Recognition of a helical surface on FliT by an antibody Fv

The surface that the antibody covered on the flagellar protein FliT of Larsenimonas rhizosphaerae was almost entirely helical, with exposed hydrophobic side chains scattered among charged and polar ones. All structures and binding outcomes described here were predicted by computation, and none came from an experiment.

Target sequence: MNDVEKSYQALVRITNSVLDAADNEDMERLAALRTQHDDAIQAVKAADEAAGTDAEFPDKARVLAFLIAKNEQIAVLLNQNKDHLTRESTRQQQQGKAQKAYLSQSI

Starting Fv: VH: QVQLVQSEAEVKKPGSSVKVSCKASGGFFGSYAISWVRQAPGQGLEWMGGIITVNGATNYAQKFQGRVTITADKSTSTAYMELSSLRSEDTAVYYCARLHSGDANISESPMKYWGQGTLVTVSS VL: DIQMTQSPSSLSASVGDRVTITCRASQSVGLFLNWYQQKPGKAPKLLIYAASSLNSGVPSRFSGSGSGTDFTLTISSLQPEDFATYYCQQDYSVPLTFGQGTKVEIK

Predicted complex (target, then binder):
Amino acid sequence: MNDVEKSYQALVRITNSVLDAADNEDMERLAALRTQHDDAIQAVKAADEAAGTDAEFPDKARVLAFLIAKNEQIAVLLNQNKDHLTRESTRQQQQGKAQKAYLSQSI
Amino acid sequence: QVQLVQSEAEVKKPGSSVKVSCKASGGFFGSYAISWVRQAPGQGLEWMGGIITVNGATNYAQKFQGRVTITADKSTSTAYMELSSLRSEDTAVYYCARLHSGDANISESPMKYWGQGTLVTVSS
Amino acid sequence: DIQMTQSPSSLSASVGDRVTITCRASQSVGLFLNWYQQKPGKAPKLLIYAASSLNSGVPSRFSGSGSGTDFTLTISSLQPEDFATYYCQQDYSVPLTFGQGTKVEIK
């Protein structure tokens, strides 16, 4: 496996790790993976630049399409997590208001 | 956390049909795909087909083309696999599996979440 | 259809052994190769996806490598709970296809 293919395989691995962390709502792990994800992207750019157009990577276009699709899925999952947390916060506020109303009337 | 719960075991006669359900719950994602995989006693795993739940698009293994129908009901988060013209060699455990991380593509997506399996016994 | 062939069909090993299982595709599947573990009476469990990405909660003694047609699952130090049947599976194209399985037994 040449350096270009190795760099893309590493980016696939970290992208899948980020996706898995997003799917599991693991925000601590998502934060920890950010640097590794950025490093893998820079490694791919460096390998592409060094090799130019001569490196043999027959599945490159398909791997690129995969990475684009997975990054879109990561964005969707992170947005859904944000919406869930917003709904849970609203629910907690309304429970607190209901408790306060009950207790005030008991005085 | 994603959970897949399948319908109970069934005993069927040759020539009849079976419809196995797979109800999904939990997790955050927009759309997803469901695959159906079977395993005959003492045998390996065999992919039957799959469905993309958002648009109902299906793909079937050629072996089952014409006998299998996979459907989904988004409102209940339930997928169904119906196998017709049953034979004794269709005796197997039938699994539904959801692909990794809310991917709306049957290919290029691992089967991360699996139902408990549904035993279908075909006997005369 | 892409035929997946595993080797060996079965093996016997002792706790602590390094175990290697191979999977060969009849045509290139790029990086799109998954590994599953199955114990009797249980559904398969995803171990490795995209050739080398470790699924969440899977012990680090499991690793995957390869691309194209030749893939390897390695268990670096076999544990008692690792005695199971292992399947490779390509998700490069439909129909999705599995290897015939490799049964890992206690020696």

Numbering runs sequentially along each chain. Antibody residues are marked VH or VL, and unmarked residues belong to FliT.

In the starting model, CDR-H3 formed salt bridges from VH Glu108 to Arg62 and from VH Lys112 to Asp20, while VH His100 lay against Leu19 and Asp20. The light chain reached Gln9, Arg13, Asn16, Arg62 and Phe66. This design served as the current lead until a variant surpassed it.

The first trial, VH Y113N, left predicted affinity about the same. The tyrosine, in CDR-H3, had only grazed Asp23 and Asn24, so little seemed to be sacrificed when the asparagine made no lasting contact. The substitution was not kept.

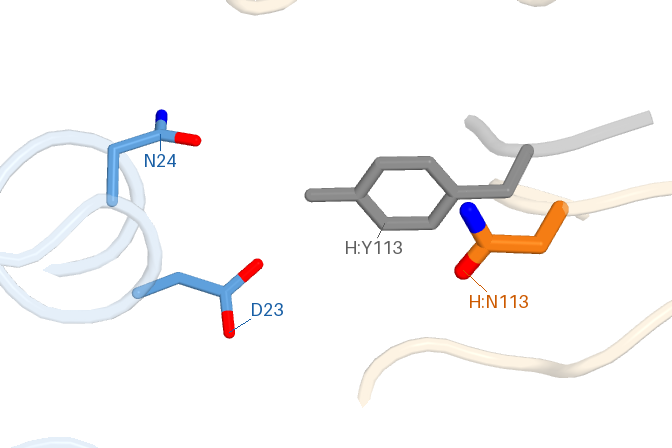
VH Y113N near Asp23 and Asn24, with the old side chain gray, the new one orange and target residues blue. Each close-up shows one of several predicted models, with close polar atoms joined by dashes; only those that persist from model to model count as bonds in the text.

VL S93G, in CDR-L3, was computed to be neutral and was set aside. Serine and glycine alike only brushed Arg62. Neighboring VL Tyr92 lost a hydrogen bond to that arginine at no evident cost.

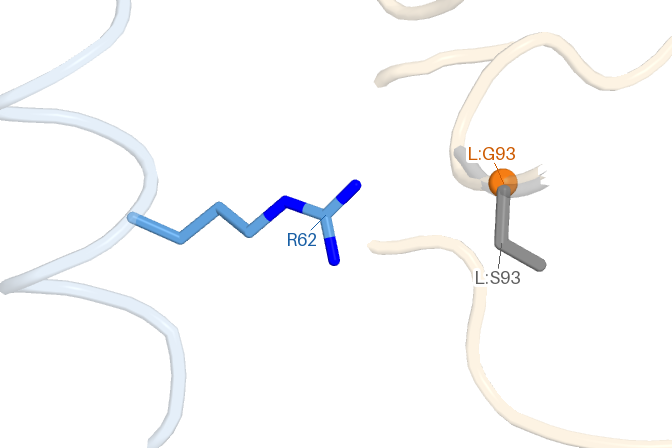
VL S93G beside Arg62.

With VH G30L + VH S101K + VL Y49T, predicted affinity rose. VH Ser101 had skimmed the surface, whereas the lysine lay along Asp23 and Leu77, hydrogen-bonded to Asp23 and Gln73, and formed a salt bridge with Glu25. VH Leu30 remained peripheral, and framework VL Thr49 kept a hydrogen bond to Asn16 without the tyrosine's packing. The lysine was a plausible but unproven source of the gain, and all three substitutions were carried forward.

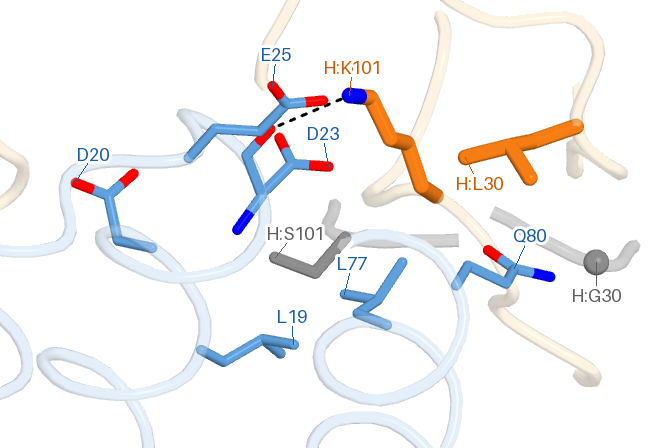
VH S101K and VH G30L with Leu19, Asp20, Asp23, Glu25, Leu77 and Gln80.

VL G30S gave a better predicted binder and became the current lead. The glycine in CDR-L1 had scarcely reached Asp59, a loop residue, but the serine rested against it. A small polar side chain probably suited this exposed acidic edge.

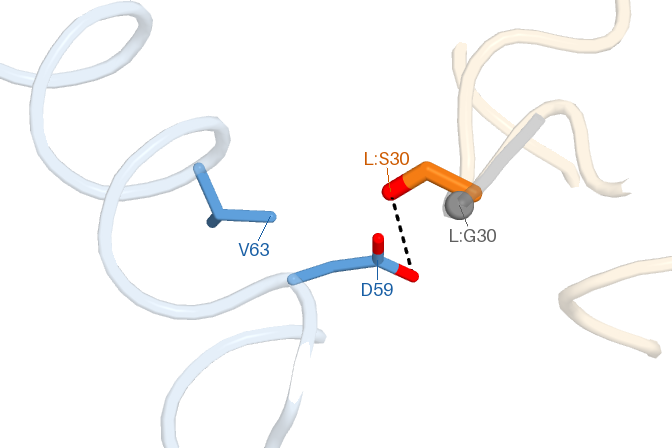
VL G30S with Asp59 and Val63.

Predicted affinity fell sharply with VL S30T + VL S53T + VL Y92P, and the variant was discarded. VL Thr30 still met Asp59, but VL Thr53 lost the serine's hydrogen bond to Asn16. VL Pro92, which lacked both an aromatic ring and a backbone NH, gave up the tyrosine's packing and hydrogen bonding with Arg62. The salt bridge from VH Glu108 also vanished, suggesting that the site around this arginine had loosened.

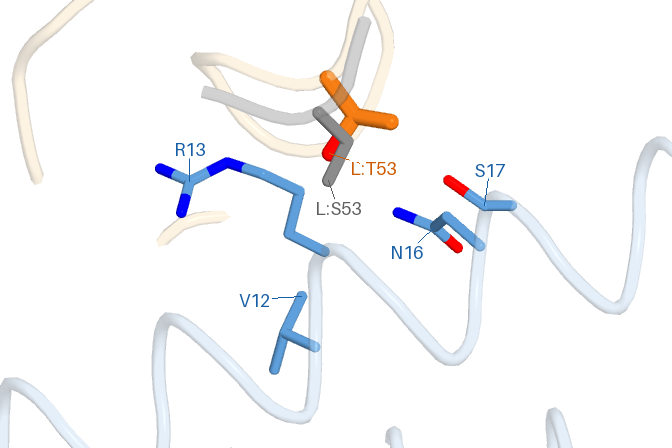
VL S53T among Val12, Arg13, Asn16 and Ser17.

VH F28M + VH D103I + VL S52G was computed to be unfavorable and was not adopted. VH Asp103 had formed a salt bridge with Lys70 and a hydrogen bond with Gln73, which isoleucine could not supply. VH Met28 retained little of the phenylalanine's contact with Gln80, and VL Gly52 lost the serine's hydrogen bond to Arg13. New polar contacts from VH Lys112 apparently did not compensate.

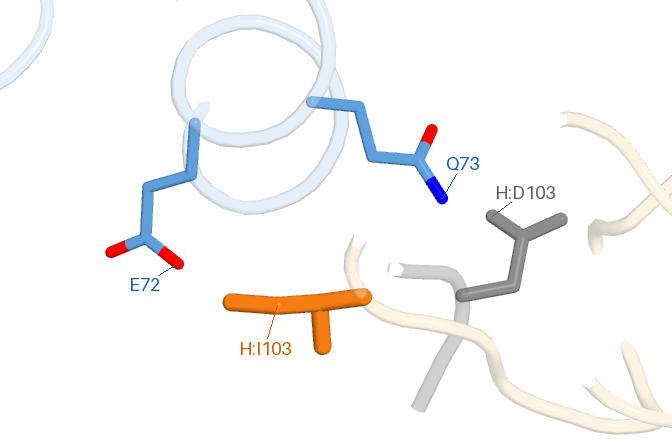
VH D103I near Glu72 and Gln73, with the old binder laid onto the new pose.

The trial of VH G102L + VL L31I + VL S52Y raised predicted affinity. Where glycine had offered almost nothing, VH Leu102 covered Val76 and Leu77. VL Ile31 traded the leucine's contact with Gln9 for Val12 and Val63. VL Tyr52 spread across Gln9, Val12 and Arg13, with a backbone hydrogen bond to the arginine. Burial of nonpolar surface was the likely common benefit, and the three entered the current lead together.

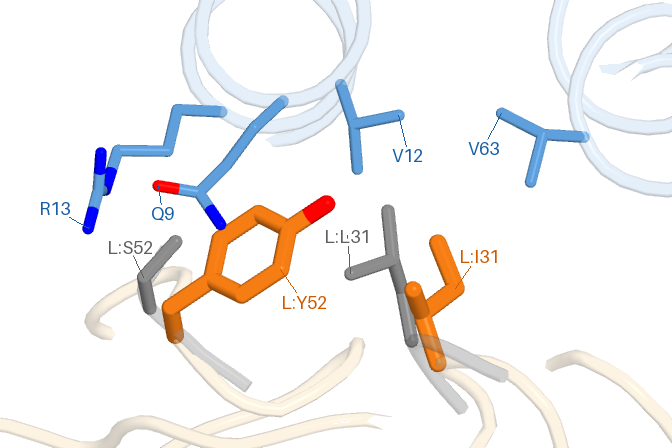
VL S52Y and VL L31I against Gln9, Val12, Arg13 and Val63.

VH D103E + VL F32Y + VL Y52N produced a far poorer predicted binder and was rejected. It lengthened the acid facing Lys70, added a hydroxyl to the ring lying on Arg62 and Phe66, and removed the ring covering Val12. No reliable binding geometry emerged, so the loss could not be traced to particular contacts.

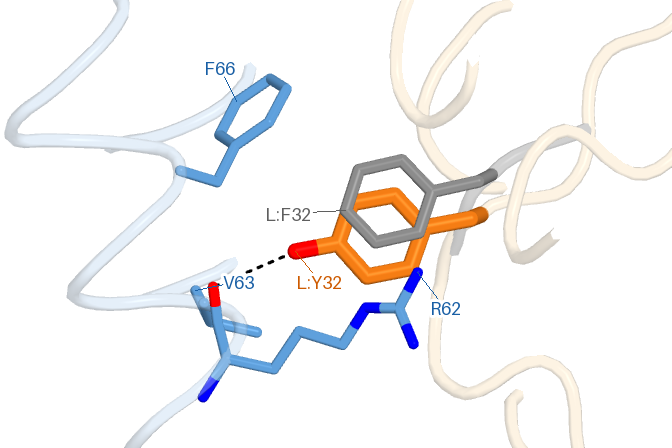
VL F32Y with Arg62, Val63 and Phe66.

For VH D103E + VL S53R + VL S56G, predicted affinity dropped steeply, and the current lead stood. The serines of CDR-L2 had hydrogen-bonded to Asn16 and Asp20, respectively, but the variant could not be placed with confidence. VH D103E was shared with the preceding trial, which made the longer acid a suspect without isolating it.

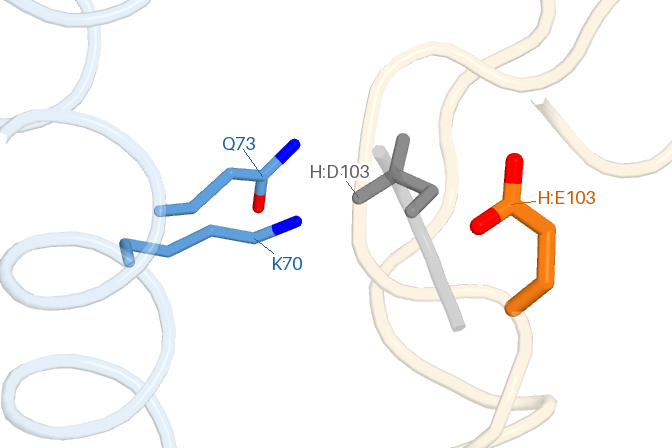
VH D103E near Lys70 and Gln73, with the variant laid onto the earlier design's pose.

VH H100L + VH K101G + VL T49Y was computed to be favorable and became the current lead. VH Leu100 lay against Asp20 and Asp23, where histidine had met Leu19 and Asp23. VH Gly101 surrendered the salt bridge to Glu25 but kept a backbone hydrogen bond to Asp23, so the lysine's charge was dispensable in this setting. The threonine at VL 49 had by then drifted almost clear of Asn16, and the restored tyrosine again packed there and bonded to its backbone.

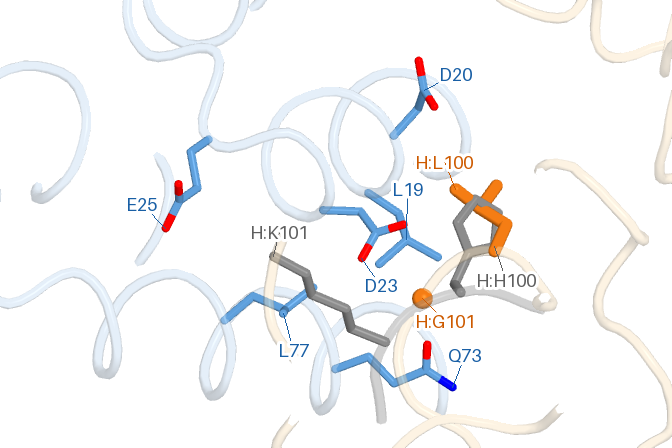
VH K101G and VH H100L with Leu19, Asp20, Asp23, Glu25, Gln73 and Leu77.

A large fall in predicted affinity followed VH L30P + VH R98N + VL N55P, which was dropped. VH Arg98 had formed a salt bridge with Asp23, and the short, neutral asparagine lost touch with the target. VH Gly101 also lost its bond to Asp23. The prolines replaced residues with little or no contact, though they may have strained their loops.

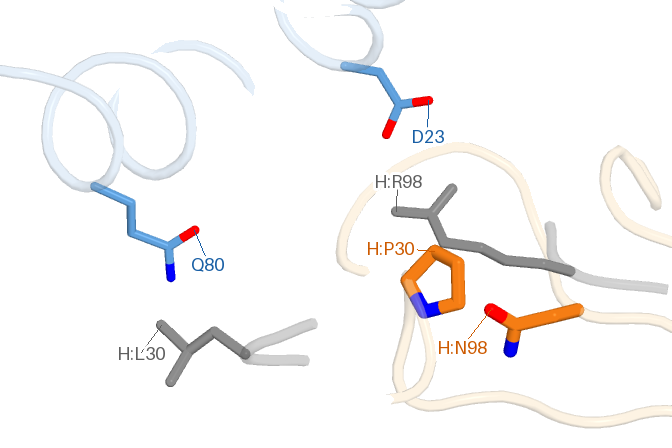
VH R98N and VH L30P with Asp23 and Gln80.

VL Y92H made no appreciable difference to predicted affinity and was not retained. Histidine still packed against Arg62 and hydrogen-bonded to it, although the backbone bond disappeared. Either polar aromatic ring thus seemed adequate beside the arginine.

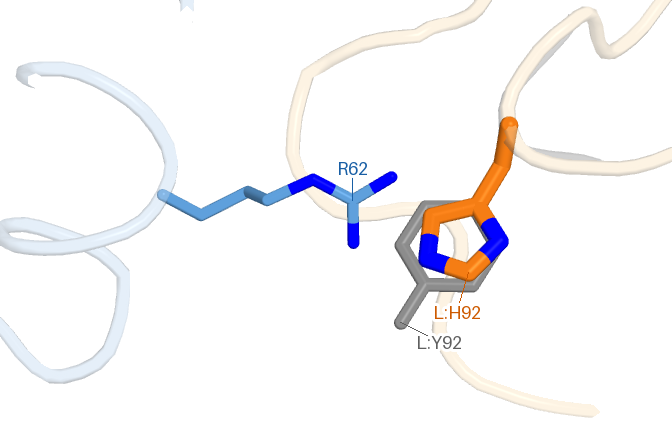
VL Y92H against Arg62.

VH G27W + VH E108D + VL S30L was computed to be strongly unfavorable and was discarded. VH Trp27 gained only a glancing contact with Glu25. VH Asp108 preserved the salt bridge to Arg62 but, being shorter than glutamate, no longer lay on Phe66. VL Leu30 pressed against Arg62, which the serine had only brushed, while VL Tyr92 lost its hold there, possibly through crowding.

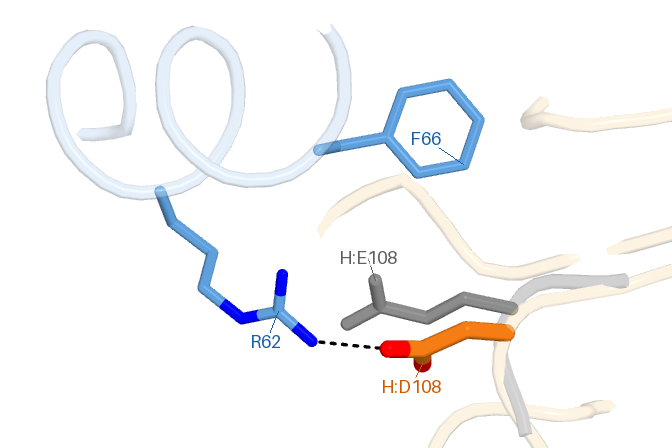
VH E108D with Arg62 and Phe66.

The combination VH E108M + VL Y49F + VL Y52N was a much poorer predicted binder and went no further. VH Met108 packed on Arg62 and Phe66 but could not form the salt bridge. VL Phe49 lacked the hydroxyl for bonding to the Asn16 backbone, and VL Asn52 held Arg13 while releasing Gln9 and Val12. The antibody shifted on the target, perhaps because several anchors had weakened at once.

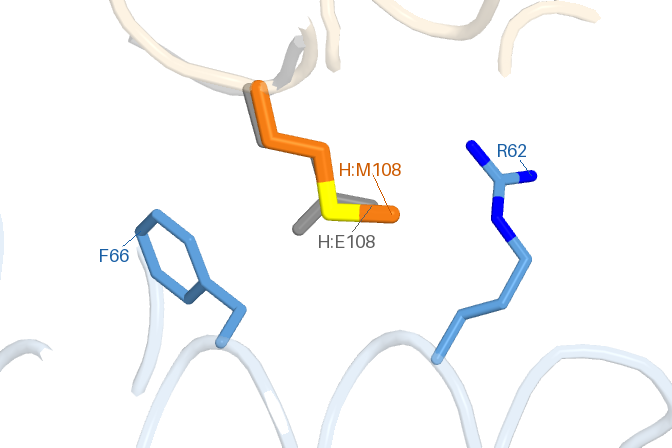
VH E108M with Arg62 and Phe66, with the old binder laid onto the new pose.

Predicted affinity fell heavily with VH L100H + VH L102Y + VH K112Y, leaving the current lead unchanged. VH Tyr102 kept contact with Gln73 but left Val76 and Leu77, VH Tyr112 forfeited the salt bridge to Asp20, and the binding geometry moved. VH His100 still met Asp20 and Asp23 and had been present in earlier leads, so the tyrosines seemed the likelier causes.

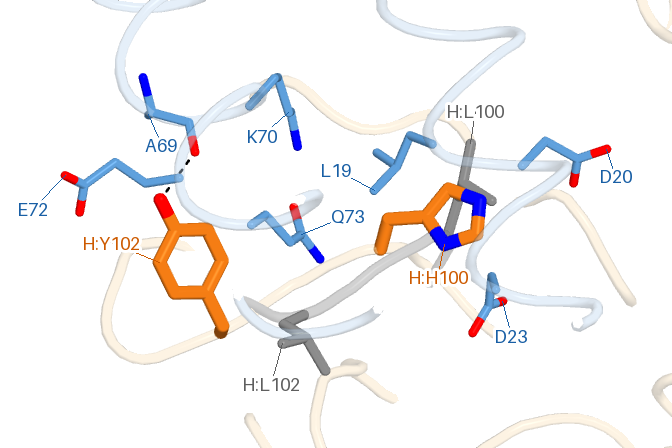
VH L100H and VH L102Y with Leu19, Asp20, Asp23, Ala69, Lys70, Glu72 and Gln73.

VH F28I + VH S109K + VL Y52T greatly lowered predicted affinity and was rejected. VH Ile28 left Gln80 for Asp23, Glu25, Leu77 and Asn81, while VH Arg98 and VH Gly101 lost their bonds to Asp23. VH Lys109 replaced a serine that had hydrogen-bonded to Lys70, bringing a like charge to that area. VL Thr52 reached only Arg13. The new packing apparently could not repay these losses.

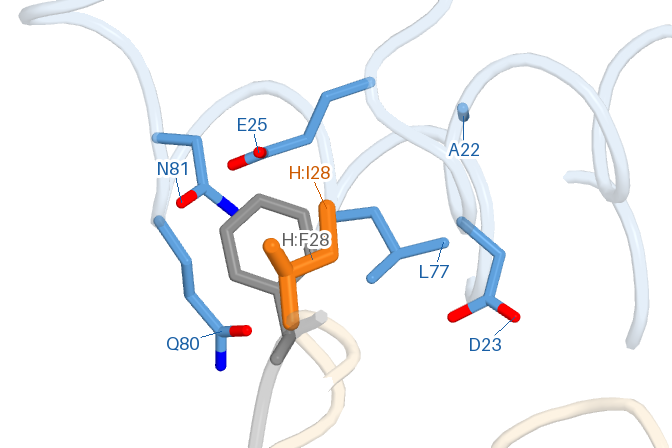
VH F28I among Ala22, Asp23, Glu25, Leu77, Gln80 and Asn81.

With VH K112F + VL S30Y + VL Y92E, the antibody was a far poorer predicted binder, and the variant was set aside. The changes removed the charge paired with Asp20, enlarged the small residue near Asp59 and took away the ring beside Arg62. No dependable complex was modelled, leaving their individual effects unresolved.

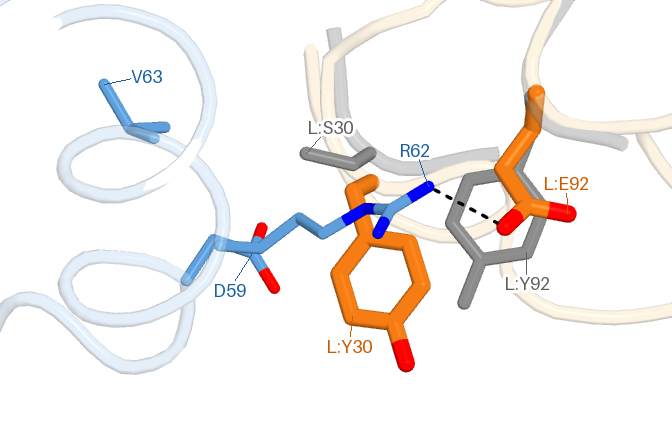
VL S30Y and VL Y92E with Asp59, Arg62 and Val63.

VH L100R was computed to be highly unfavorable and was not kept. Unlike leucine, the arginine formed a salt bridge with Asp20 and hydrogen-bonded to Asn16, but it also brought positive charge close to Lys70. VH Leu102 slipped off Val76, VH Phe28 left Gln80, and VH Glu108 lost its backbone bond to Lys70. Repulsion and displacement of neighbors probably outweighed the added polar contacts.

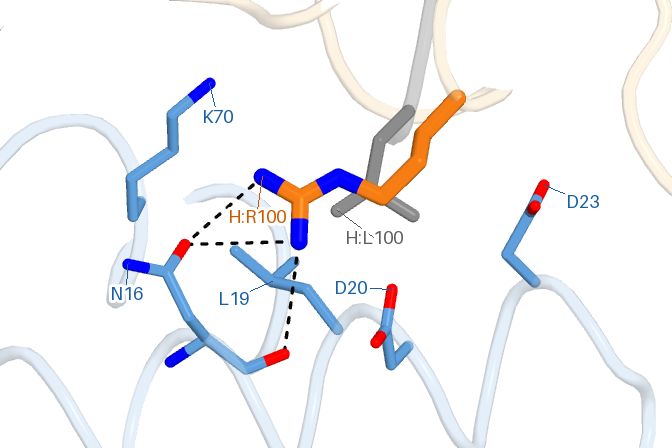
VH L100R among Asn16, Leu19, Asp20, Asp23 and Lys70.

The best design overall was therefore the lead established by VH H100L + VH K101G + VL T49Y. Relative to the start it carried VH G30L + VH H100L + VH S101G + VH G102L and VL G30S + VL L31I + VL S52Y. Its predicted affinity was far higher, and its interface was modelled with confidence.

Final Fv: VH: QVQLVQSEAEVKKPGSSVKVSCKASGGFFLSYAISWVRQAPGQGLEWMGGIITVNGATNYAQKFQGRVTITADKSTSTAYMELSSLRSEDTAVYYCARLLGLDANISESPMKYWGQGTLVTVSS VL: DIQMTQSPSSLSASVGDRVTITCRASQSVSIFLNWYQQKPGKAPKLLIYAAYSLNSGVPSRFSGSGSGTDFTLTISSLQPEDFATYYCQQDYSVPLTFGQGTKVEIK

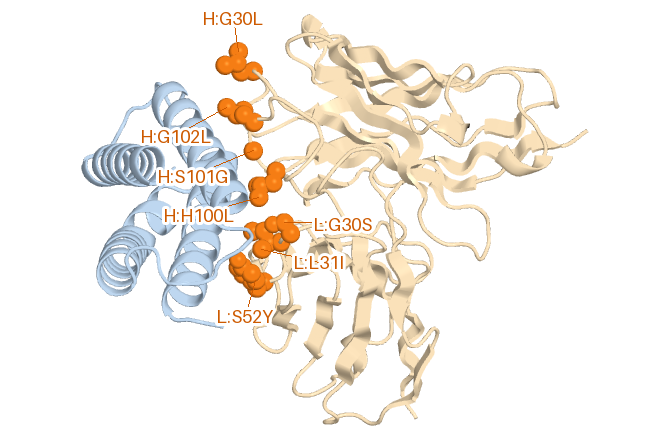
The final complex, with FliT pale blue, the Fv pale orange and side chains that differ from the start as orange spheres.

The predictions favored covering the exposed hydrophobic residues of FliT while keeping its charges paired, although most preferences were inferred from grouped substitutions. Aliphatic side chains suited VH 102, over Val76 and Leu77, and VL 31, over Val12 and Val63. Aromatic rings suited VL 52 across Gln9, Val12 and Arg13, VL 32 on Phe66, and VH 28 on Gln80. Tyrosine at VL 49 and serine at VL 53 served Asn16, while tyrosine or histidine at VL 92 served Arg62. The favored charges were VH Arg98 for Asp23, VH Lys112 for Asp20 and VH Glu108 for Arg62, with aspartate best left at VH 103. Leucine at VH 100, glycine at VH 101 and a small serine at VL 30 completed the fit.

The predictions argued most directly against arginine at VH 100, where a new salt bridge came with a like charge near Lys70. They also cautioned against removing the established ion pairs, shrinking VL Tyr52, enlarging VL Ser30 and introducing proline into the binding loops.